Substitutions in a nanobody against a Bacillales Nudix protein

The target was a Nudix hydrolase domain-containing protein from Bacillales.

Target sequence: MKIRTVSLCLIRRDDQILVEEIVDEVLKKRLYRPIGGTVEHGENSKQTVIREVMEEIGAEIEEPKLSFVIENIFEYLEETGHEIDFIYEAQLRDRKLYNQEHINGLEGESKYNAVWKPIIGFLNNQHEKLIPDGLLELLLNQHKENISNIKHTSTT

Starting nanobody, numbered sequentially along the chain: EVQLLESGGGEVQPGGSLRLSCAASGFTFSKYFMSWYRQAPGKQREWVSTITDDGTTFYAESVKGRFTISRDNAKNTLYLQMSSLRAEDTAVYYCAKVHRDHYYEAPSQNKVDYWGQGTLVTVKP

Backbone model:
């Protein structure tokens, strides 16, 4: 399994973040991830996050700034996953999107359901999990720890 | 236009084998995760297997050890080799193109961009 480079966009509304829902049909859990995707050959991580937000929800972002890097080594269904997650913070240019409870897109039969979720709502929640691993801890500690922007995680 | 064309379904005795194929067109096949799903009569569609763009494979517990997913990026073709078939494997099997931004360790129907029309597999007594 190759190492993936991923760019994700943290977009905040008060104590909430904009995330996509992923229904994990194996673990029977709901996973939530910031909007984003894989860095393609010839793109840097900033270009990636701009492109992915436009592709997923049709939105422009303003002043994306790299806030965190998560080095994430994890195990799923007996395979070892390995990601480097660039976490950008940005604002939506269209302020009207902050008033919508769901931001929808459609490609083919796929539904792009981005929703606002309270960060604290993920604490001790066996049914709803914020991914990638380590992101929730960073968000909960960000007010208190502004020294390190690099987090190493491993579940193996 | 994205097209996914399944073939290779048919009738087989218990313990038999079949190989399903899915010919893909209209997108850069090698850049996408591809999946097989199935739907038995009267049941919801269920995930069977996923292969990533780099060839890593995942299987539902009910088929692990019996089914093998593979891909040929030069031919834009997805495969499912099924062996040790059982009556409960009777279903319409669907080829699925997974959305590119999907987090690859979480099989999810809401992240499937396109479905094939399906090919019927019947395991008879």
């Amino acid at each position: 399994m190759k190492i993936r480079t991923v760019s994700l966009c943290l977009i905040r509304r008060d104590d909430q973040i904009l995330v996509e829902e992923i229904v994990d049909e194996v673990l029977k859990k709901r996973l939530y991830r910031p909007i984003g995707g894989t860095v393609e050959h010839g793109e840097n991580s900033k270009q990636t996050v701009i492109r992915e937000v436009m592709e997923e929800i049709g939105a422009e972002i303003e002043e994306p700034k790299l806030s965190f890097v998560i080095e994430n080594i994890f195990e799923y269904l007996e395979e070892t996953g390995h990601e480097i997650d660039f976490i950008y913070e940005a604002q939506l240019r269209d302020r009207k999107l902050y008033n919508q409870e769901h931001i929808n897109g459609l490609e083919g039969e796929s539904k792009y359901n981005a929703v606002w979720k309270p960060i604290i709502g993920f604490l001790n929640n066996q049914h709803e999990k914020l991914i990638p691993d380590g992101l929730l801890e960073l968000l909960l500690n960000q007010h208190k720890e502004n020294i390190s922007n690099i987090k190493h995680t491993s579940t193996t | 236009e994205v097209q996914l064309l399944e073939s290779g379904g048919g009738e087989v005795q218990p313990g038999g084998s079949l190989r399903l194929s899915c010919a893909a067109s209209g997108f850069t096949f090698s850049k996408y995760f591809m999946s097989w799903y199935r739907q038995a009569p009267g049941k919801q569609r269920e995930w069977v297997s996923t292969i990533t763009d780099d060839g890593t494979t995942f299987y539902a517990e009910s088929v692990k050890g019996r089914f093998t997913i593979s891909r040929d990026n030069a031919k834009n073709t997805l495969y499912l080799q099924m062996s040790s078939l059982r009556a409960e494997d009777t279903a319409v099997y669907y080829c699925a193109k997974v959305h590119r931004d999907h987090y690859y360790e979480a099989p999810s129907q809401n992240k499937v961009d396109y479905w094939g029309q399906g090919t019927l597999v019947t395991v008879k007594p």

Every structure and outcome here came from computation, and none from measurement.

We began with H99Y, in the binder's CDR3, and predicted affinity was essentially unchanged. His99 had made hydrogen bonds to the target's Glu56 and Tyr112, whereas tyrosine simply rested against both. The binder's Arg100 also lost its salt bridge to target Glu40. These polar links appeared dispensable, and the starting design remained the incumbent, the best design so far.

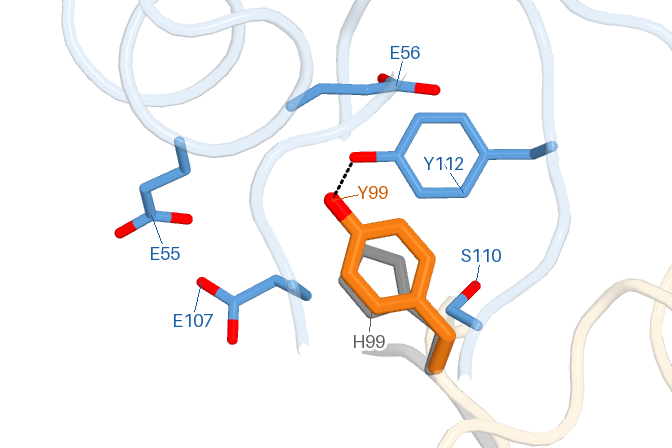
H99Y, with the old side chain in gray, the new one in orange, and target residues including Glu56 and Tyr112 in blue. Each close-up shows one of several predicted models, with close polar atoms joined by dashes; the text follows the consensus of the predictions, so the two can differ.

With F58L, in CDR2, predicted affinity rose. Leucine lay against the same target residues as phenylalanine had, Leu77 and Glu79, so its own contacts did not explain the gain. Nearby, the binder's Asp54 acquired a salt bridge to target Arg4, which may have contributed. Leu58 was carried forward.

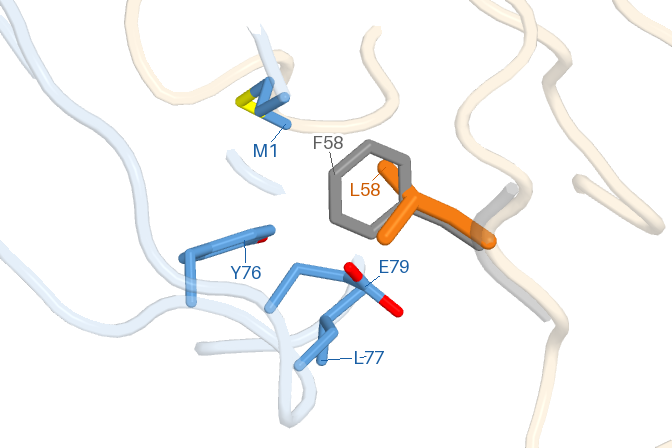
F58L beside the target's Leu77 and Glu79.

The next step, Y103L/S108V in CDR3, underperformed in silico. The incumbent's Tyr103 had no consistent partner, and leucine there reached the target's Val6 and Arg33. Valine at 108 touched target Val26 but, lacking a hydroxyl, gave up serine's hydrogen bond to the backbone of target Val23. That loss may have outweighed the new packing, although neither substitution was tested alone.

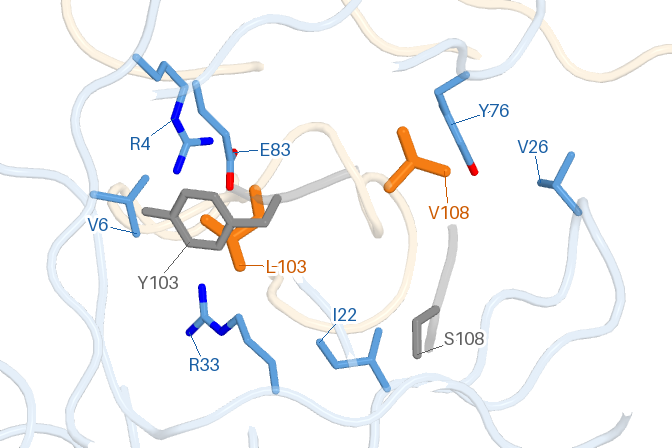
Y103L/S108V with the target's Val6, Val26 and Arg33.

Y103I outperformed the incumbent in silico. Where tyrosine had found no lasting contact, isoleucine settled against the target's Met1, Phe74 and Tyr76, a hydrophobic patch that plausibly suited a compact, branched side chain. Elsewhere, target Arg4 lost its salbridge to the binder's Asp54 and gained a hydrogen bond to the backbone of the binder's Asp101. Ile103 joined Leu58 in the incumbent.

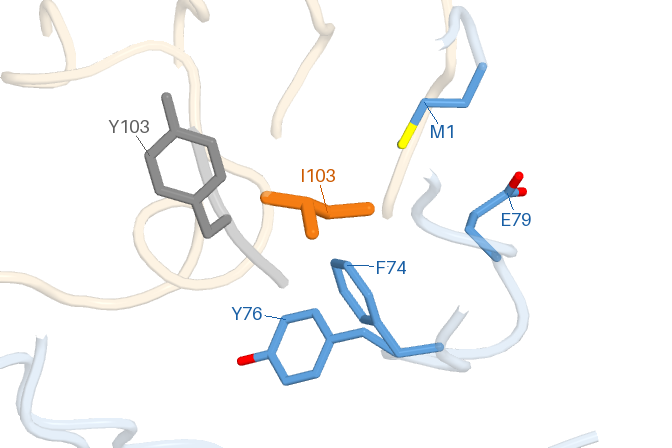
Y103I near the target's Met1, Phe74 and Tyr76, with the old binder overlaid on the new pose.

At the same position, I103W lowered predicted affinity. Tryptophan lost isoleucine's contacts with the target's Met1, Phe74 and Tyr76 and found no stable replacement, while the binder's Asp101 lost its hydrogen bond and salt bridge to target Arg4. Neither tyrosine nor tryptophan had engaged this patch, suggesting that large rings fitted poorly from here. Ile103 stayed.

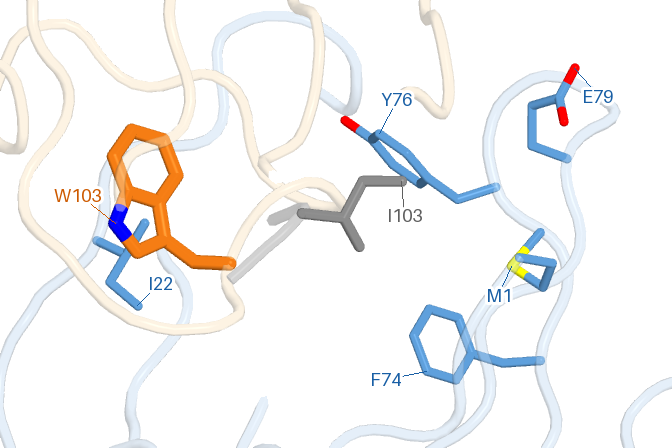
I103W with the target's Met1, Phe74 and Tyr76.

One residue along, Y104L ranked lower than the incumbent. The binder's Tyr104 had nestled among the target's Leu31, Phe74, Tyr76 and Ile131. Leucine only grazed target Tyr76, Thr80 and Gly81, and the nanobody shifted its position. A smaller aliphatic side chain probably could not span the surface that the flat ring had covered, and Tyr104 was retained.

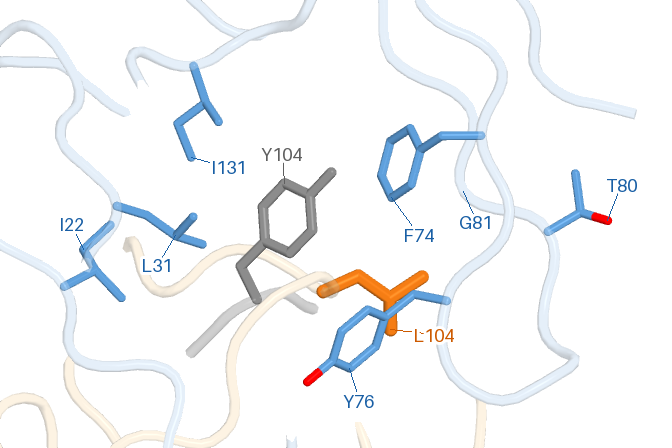
Y104L among the target's Leu31, Phe74, Tyr76 and Ile131.

Then came N110V, and predicted affinity fell sharply. The binder's Asn110 had hydrogen-bonded to the backbone of the target's Glu21 and Val23, both in a strand. Valine held no consistent contact, and the binding pose moved. An amide can both donate and accept hydrogen bonds along an exposed strand, which valine's side chain cannot, so an anchor had probably been removed. Asn110 was kept.

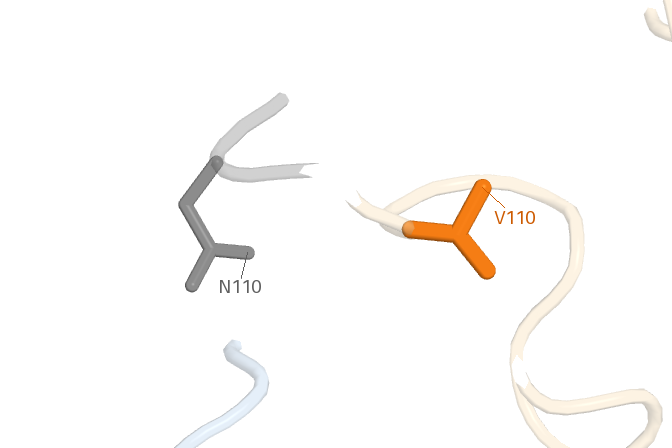
N110V, with the old binder overlaid on the new pose and no target residue near enough to draw.

The CDR3 pair H102F/P107A ranked higher than the incumbent. His102 had touched target Arg33 and hydrogen-bonded to target Glu83; phenylalanine lay against both and also reached the target's Ile22 and Ile131. Alanine at 107 traded proline's packing against target Val26 and Tyr76 for a main-chain hydrogen bond with the backbone of target Glu25. Either broader hydrophobic contact or better backbone pairing could have been responsible, and both substitutions were carried forward.

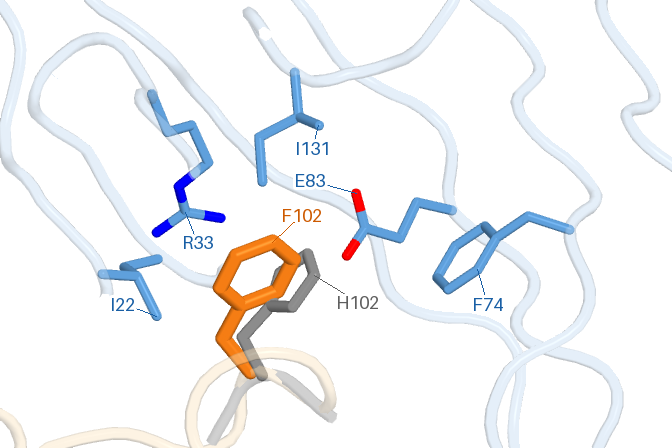
H102F with the target's Ile22, Arg33, Glu83 and Ile131.

R100K was predicted to be tolerated, with no clear gain. The binder's Arg100 had formed salt bridges with the target's Glu20 and Glu56 while sitting near the like charge of target Arg33. Lysine paired with target Glu52, Glu55 and Glu56. This acidic region seemed to accept either positive side chain, and the incumbent stood.

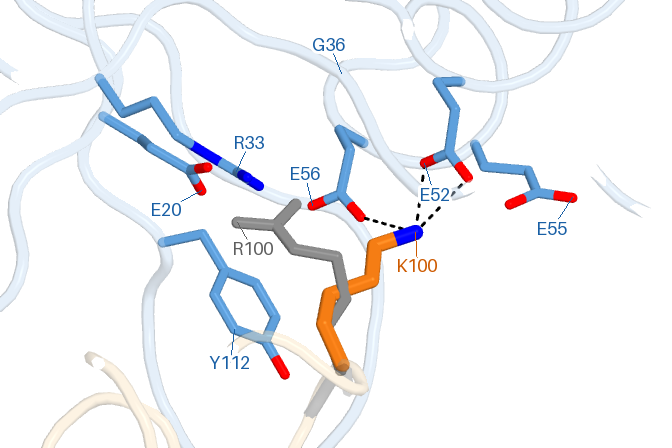
R100K amid the target's Glu20, Glu52, Glu55 and Glu56.

With F102Y/Y104H, predicted affinity held about level. Tyrosine at 102 kept phenylalanine's target partners, Ile22, Arg33, Glu83 and Ile131, and histidine at 104 still met the target's Leu31, Phe74, Tyr76 and Ile131. Histidine thus preserved contacts at 104 that leucine had lost, suggesting that ring shape mattered more there than hydrophobicity alone. The pair was not adopted.

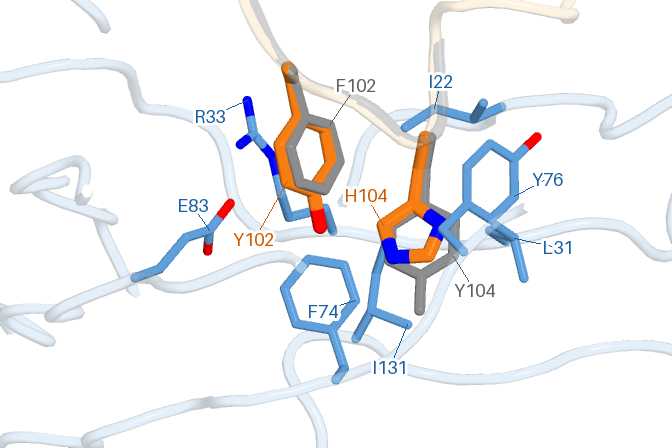
F102Y/Y104H with the target's Ile22, Arg33, Phe74, Tyr76 and Ile131.

The following step, N110L, was predicted to be severely damaging. Leucine touched target Tyr76, but asparagine's hydrogen bonds to the backbone of target Glu21 and Val23 were gone, and the nanobody again sat differently. Leucine is close to asparagine in shape, so this result, together with the valine, pointed to a need for the polar amide. Asn110 remained.

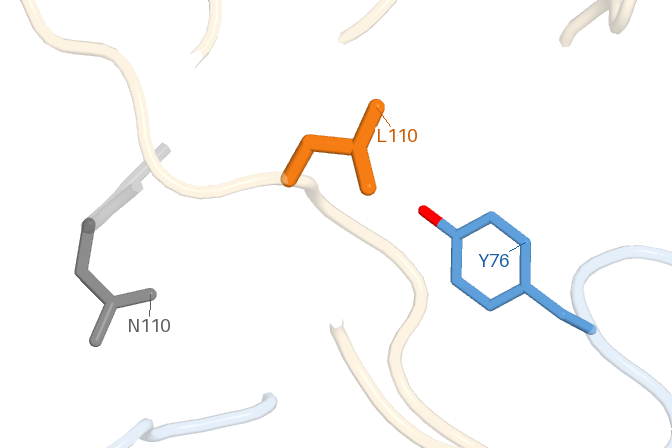
N110L beside the target's Tyr76, with the old binder overlaid on the new pose.

H99L/E105Y ranked alongside the incumbent and did not replace it. Leucine at 99 exchanged histidine's hydrogen bond to target Glu56 for contact with target Glu107. Tyrosine at 105 turned a like-charge encounter with target Glu20 into a hydrogen bond and still touched target Ile22. That looked helpful, but losses elsewhere, including the salt bridge from the binder's Lys31 to target Glu40, may have offset it.

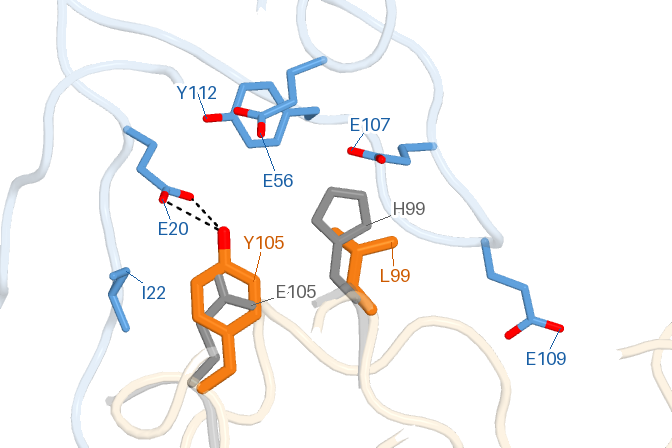
H99L/E105Y with the target's Glu20, Ile22, Glu56 and Glu107.

Y104F made no appreciable difference to predicted affinity. Phenylalanine occupied the same site as tyrosine, against the target's Leu31, Phe74, Tyr76 and Ile131. Because this substitution removed only the hydroxyl, it suggested that the ring did the work. The incumbent kept its tyrosine.

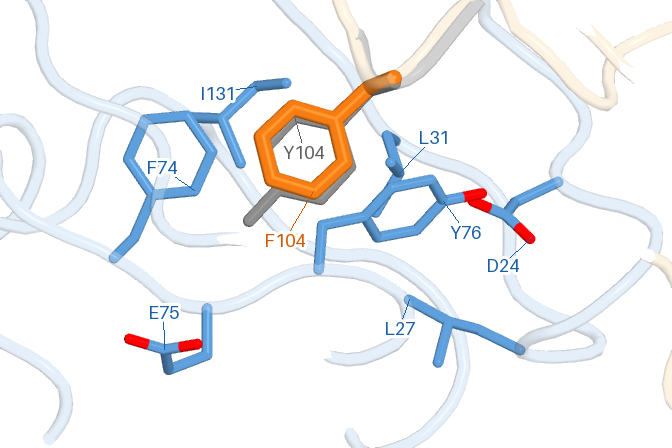
Y104F among the target's Leu31, Phe74, Tyr76 and Ile131.

Next, E105D/D113E underperformed in silico by a wide margin. Aspartate at 105 left the target's Glu20 and Ile22 for a salt bridge with target Arg33. The binder's Asp113 had only brushed target Glu109; glutamate gained a backbone hydrogen bond there but pressed against the negatively charged target Glu107. The binder's Lys111 also came near target Arg33. Those repulsions may have contributed, though the contacts did not clearly account for so large a drop or single out either substitution. Both were discarded.

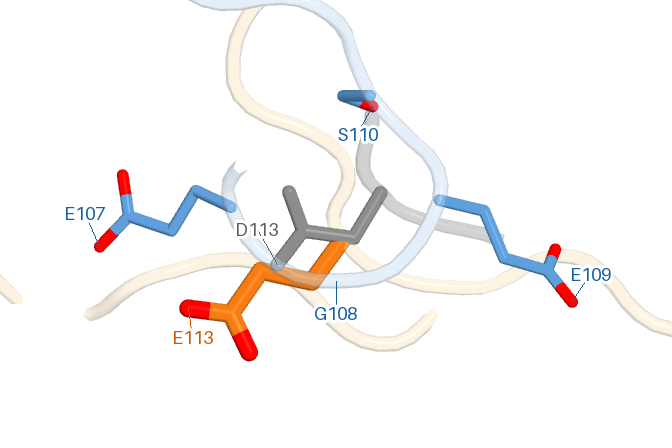
D113E near the target's Glu107, Gly108 and Glu109.

For S108L, predicted affinity was lower. Leucine leaned on target Asp24 but could not reproduce serine's hydrogen bond to the backbone of target Val23, and the binder's framework residue Trp47 lost contact with target Val26. The same hydrogen bond had vanished with valine in the earlier pair, strengthening the inference that it mattered. Ser108 stayed.

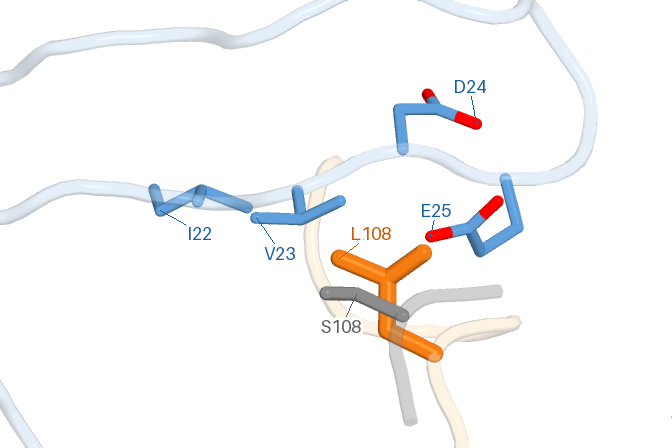
S108L beside the target's Val23 and Asp24.

D101L ranked far lower than the incumbent. The binder's Asp101 had held target Arg4 through a salt bridge, packing and a backbone hydrogen bond, and had also hydrogen-bonded to target Thr38. Leucine maintained none of this, the pose changed, and the binder's Asp53 lost its salt bridge to target Lys2. The carboxylate probably helped fix the loop in place, and it was retained.

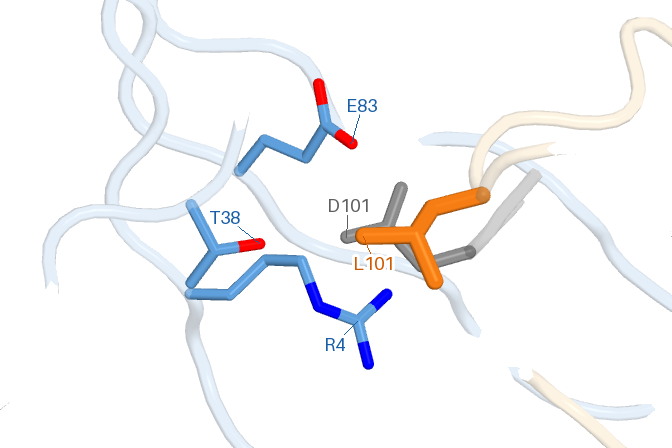
D101L with the target's Arg4, Thr38 and Glu83, the old binder overlaid on the new pose.

With S108Q, predicted affinity fell. Glutamine made hydrogen bonds to the target's Asp24 and Tyr76 and to the backbone of target Glu25, yet it too lacked serine's bond to target Val23. The binder's Phe102 also lost contact with target Glu83. New polar contacts apparently could not replace a small, well-placed hydroxyl, and the incumbent was unchanged.

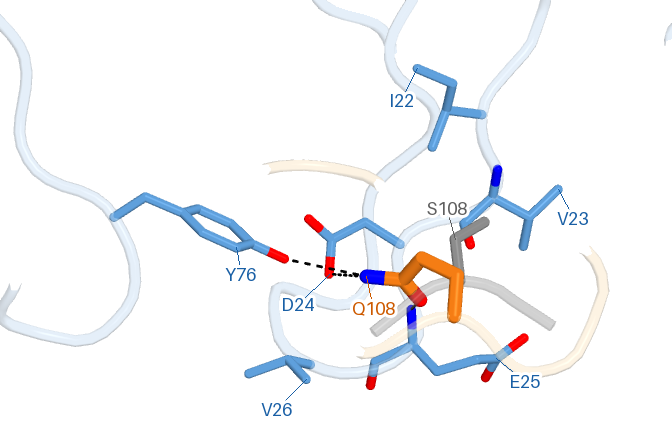
S108Q with the target's Val23, Asp24, Glu25 and Tyr76.

The best design overall carried F58L/H102F/Y103I/P107A. Its predicted affinity was far higher than that of the starting nanobody, and its interface was modelled with confidence.

Final sequence: EVQLLESGGGEVQPGGSLRLSCAASGFTFSKYFMSWYRQAPGKQREWVSTITDDGTTLYAESVKGRFTISRDNAKNTLYLQMSSLRAEDTAVYYCAKVHRDFIYEAASQNKVDYWGQGTLVTVKP

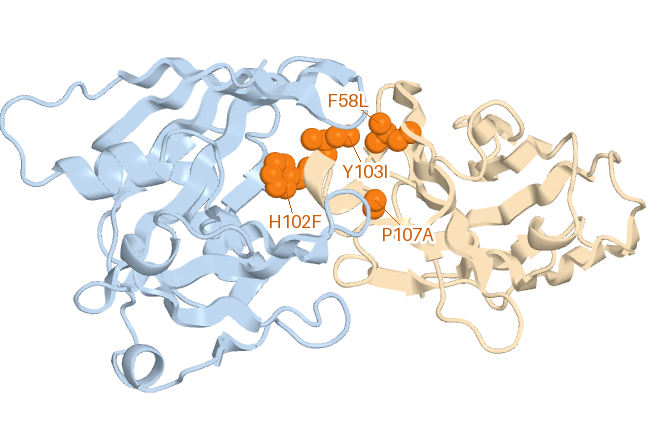
The whole final complex, with the target in pale blue, the binder in pale orange and the side chains that differ from the start as orange spheres.

So what did this target want from a binder? The predictions favored precise polar anchors in CDR3: Asp101 for the target's Arg4 and Thr38, Asn110 for the backbone of target Glu21 and Val23, and a small serine at 108 for that same strand. At binder position 100, either arginine or lysine served the target's cluster of glutamates.

Between these anchors, the predictions favored packing matched to shape. Binder position 103 did best with isoleucine against the target's Met1, Phe74 and Tyr76, while 104 called for an aromatic ring against target Leu31, Phe74, Tyr76 and Ile131. The binder's Phe102 and Ala107 were predicted to be advantageous as a pair, as was Leu58 on its own in CDR2, while position 99 was comparatively permissive.

The choices to avoid, by these predictions, were aliphatic side chains at binder positions 101, 104 and 110, larger residues at 108, bulky rings at 103, and the combination E105D/D113E, which ranked far lower despite preserving both charges.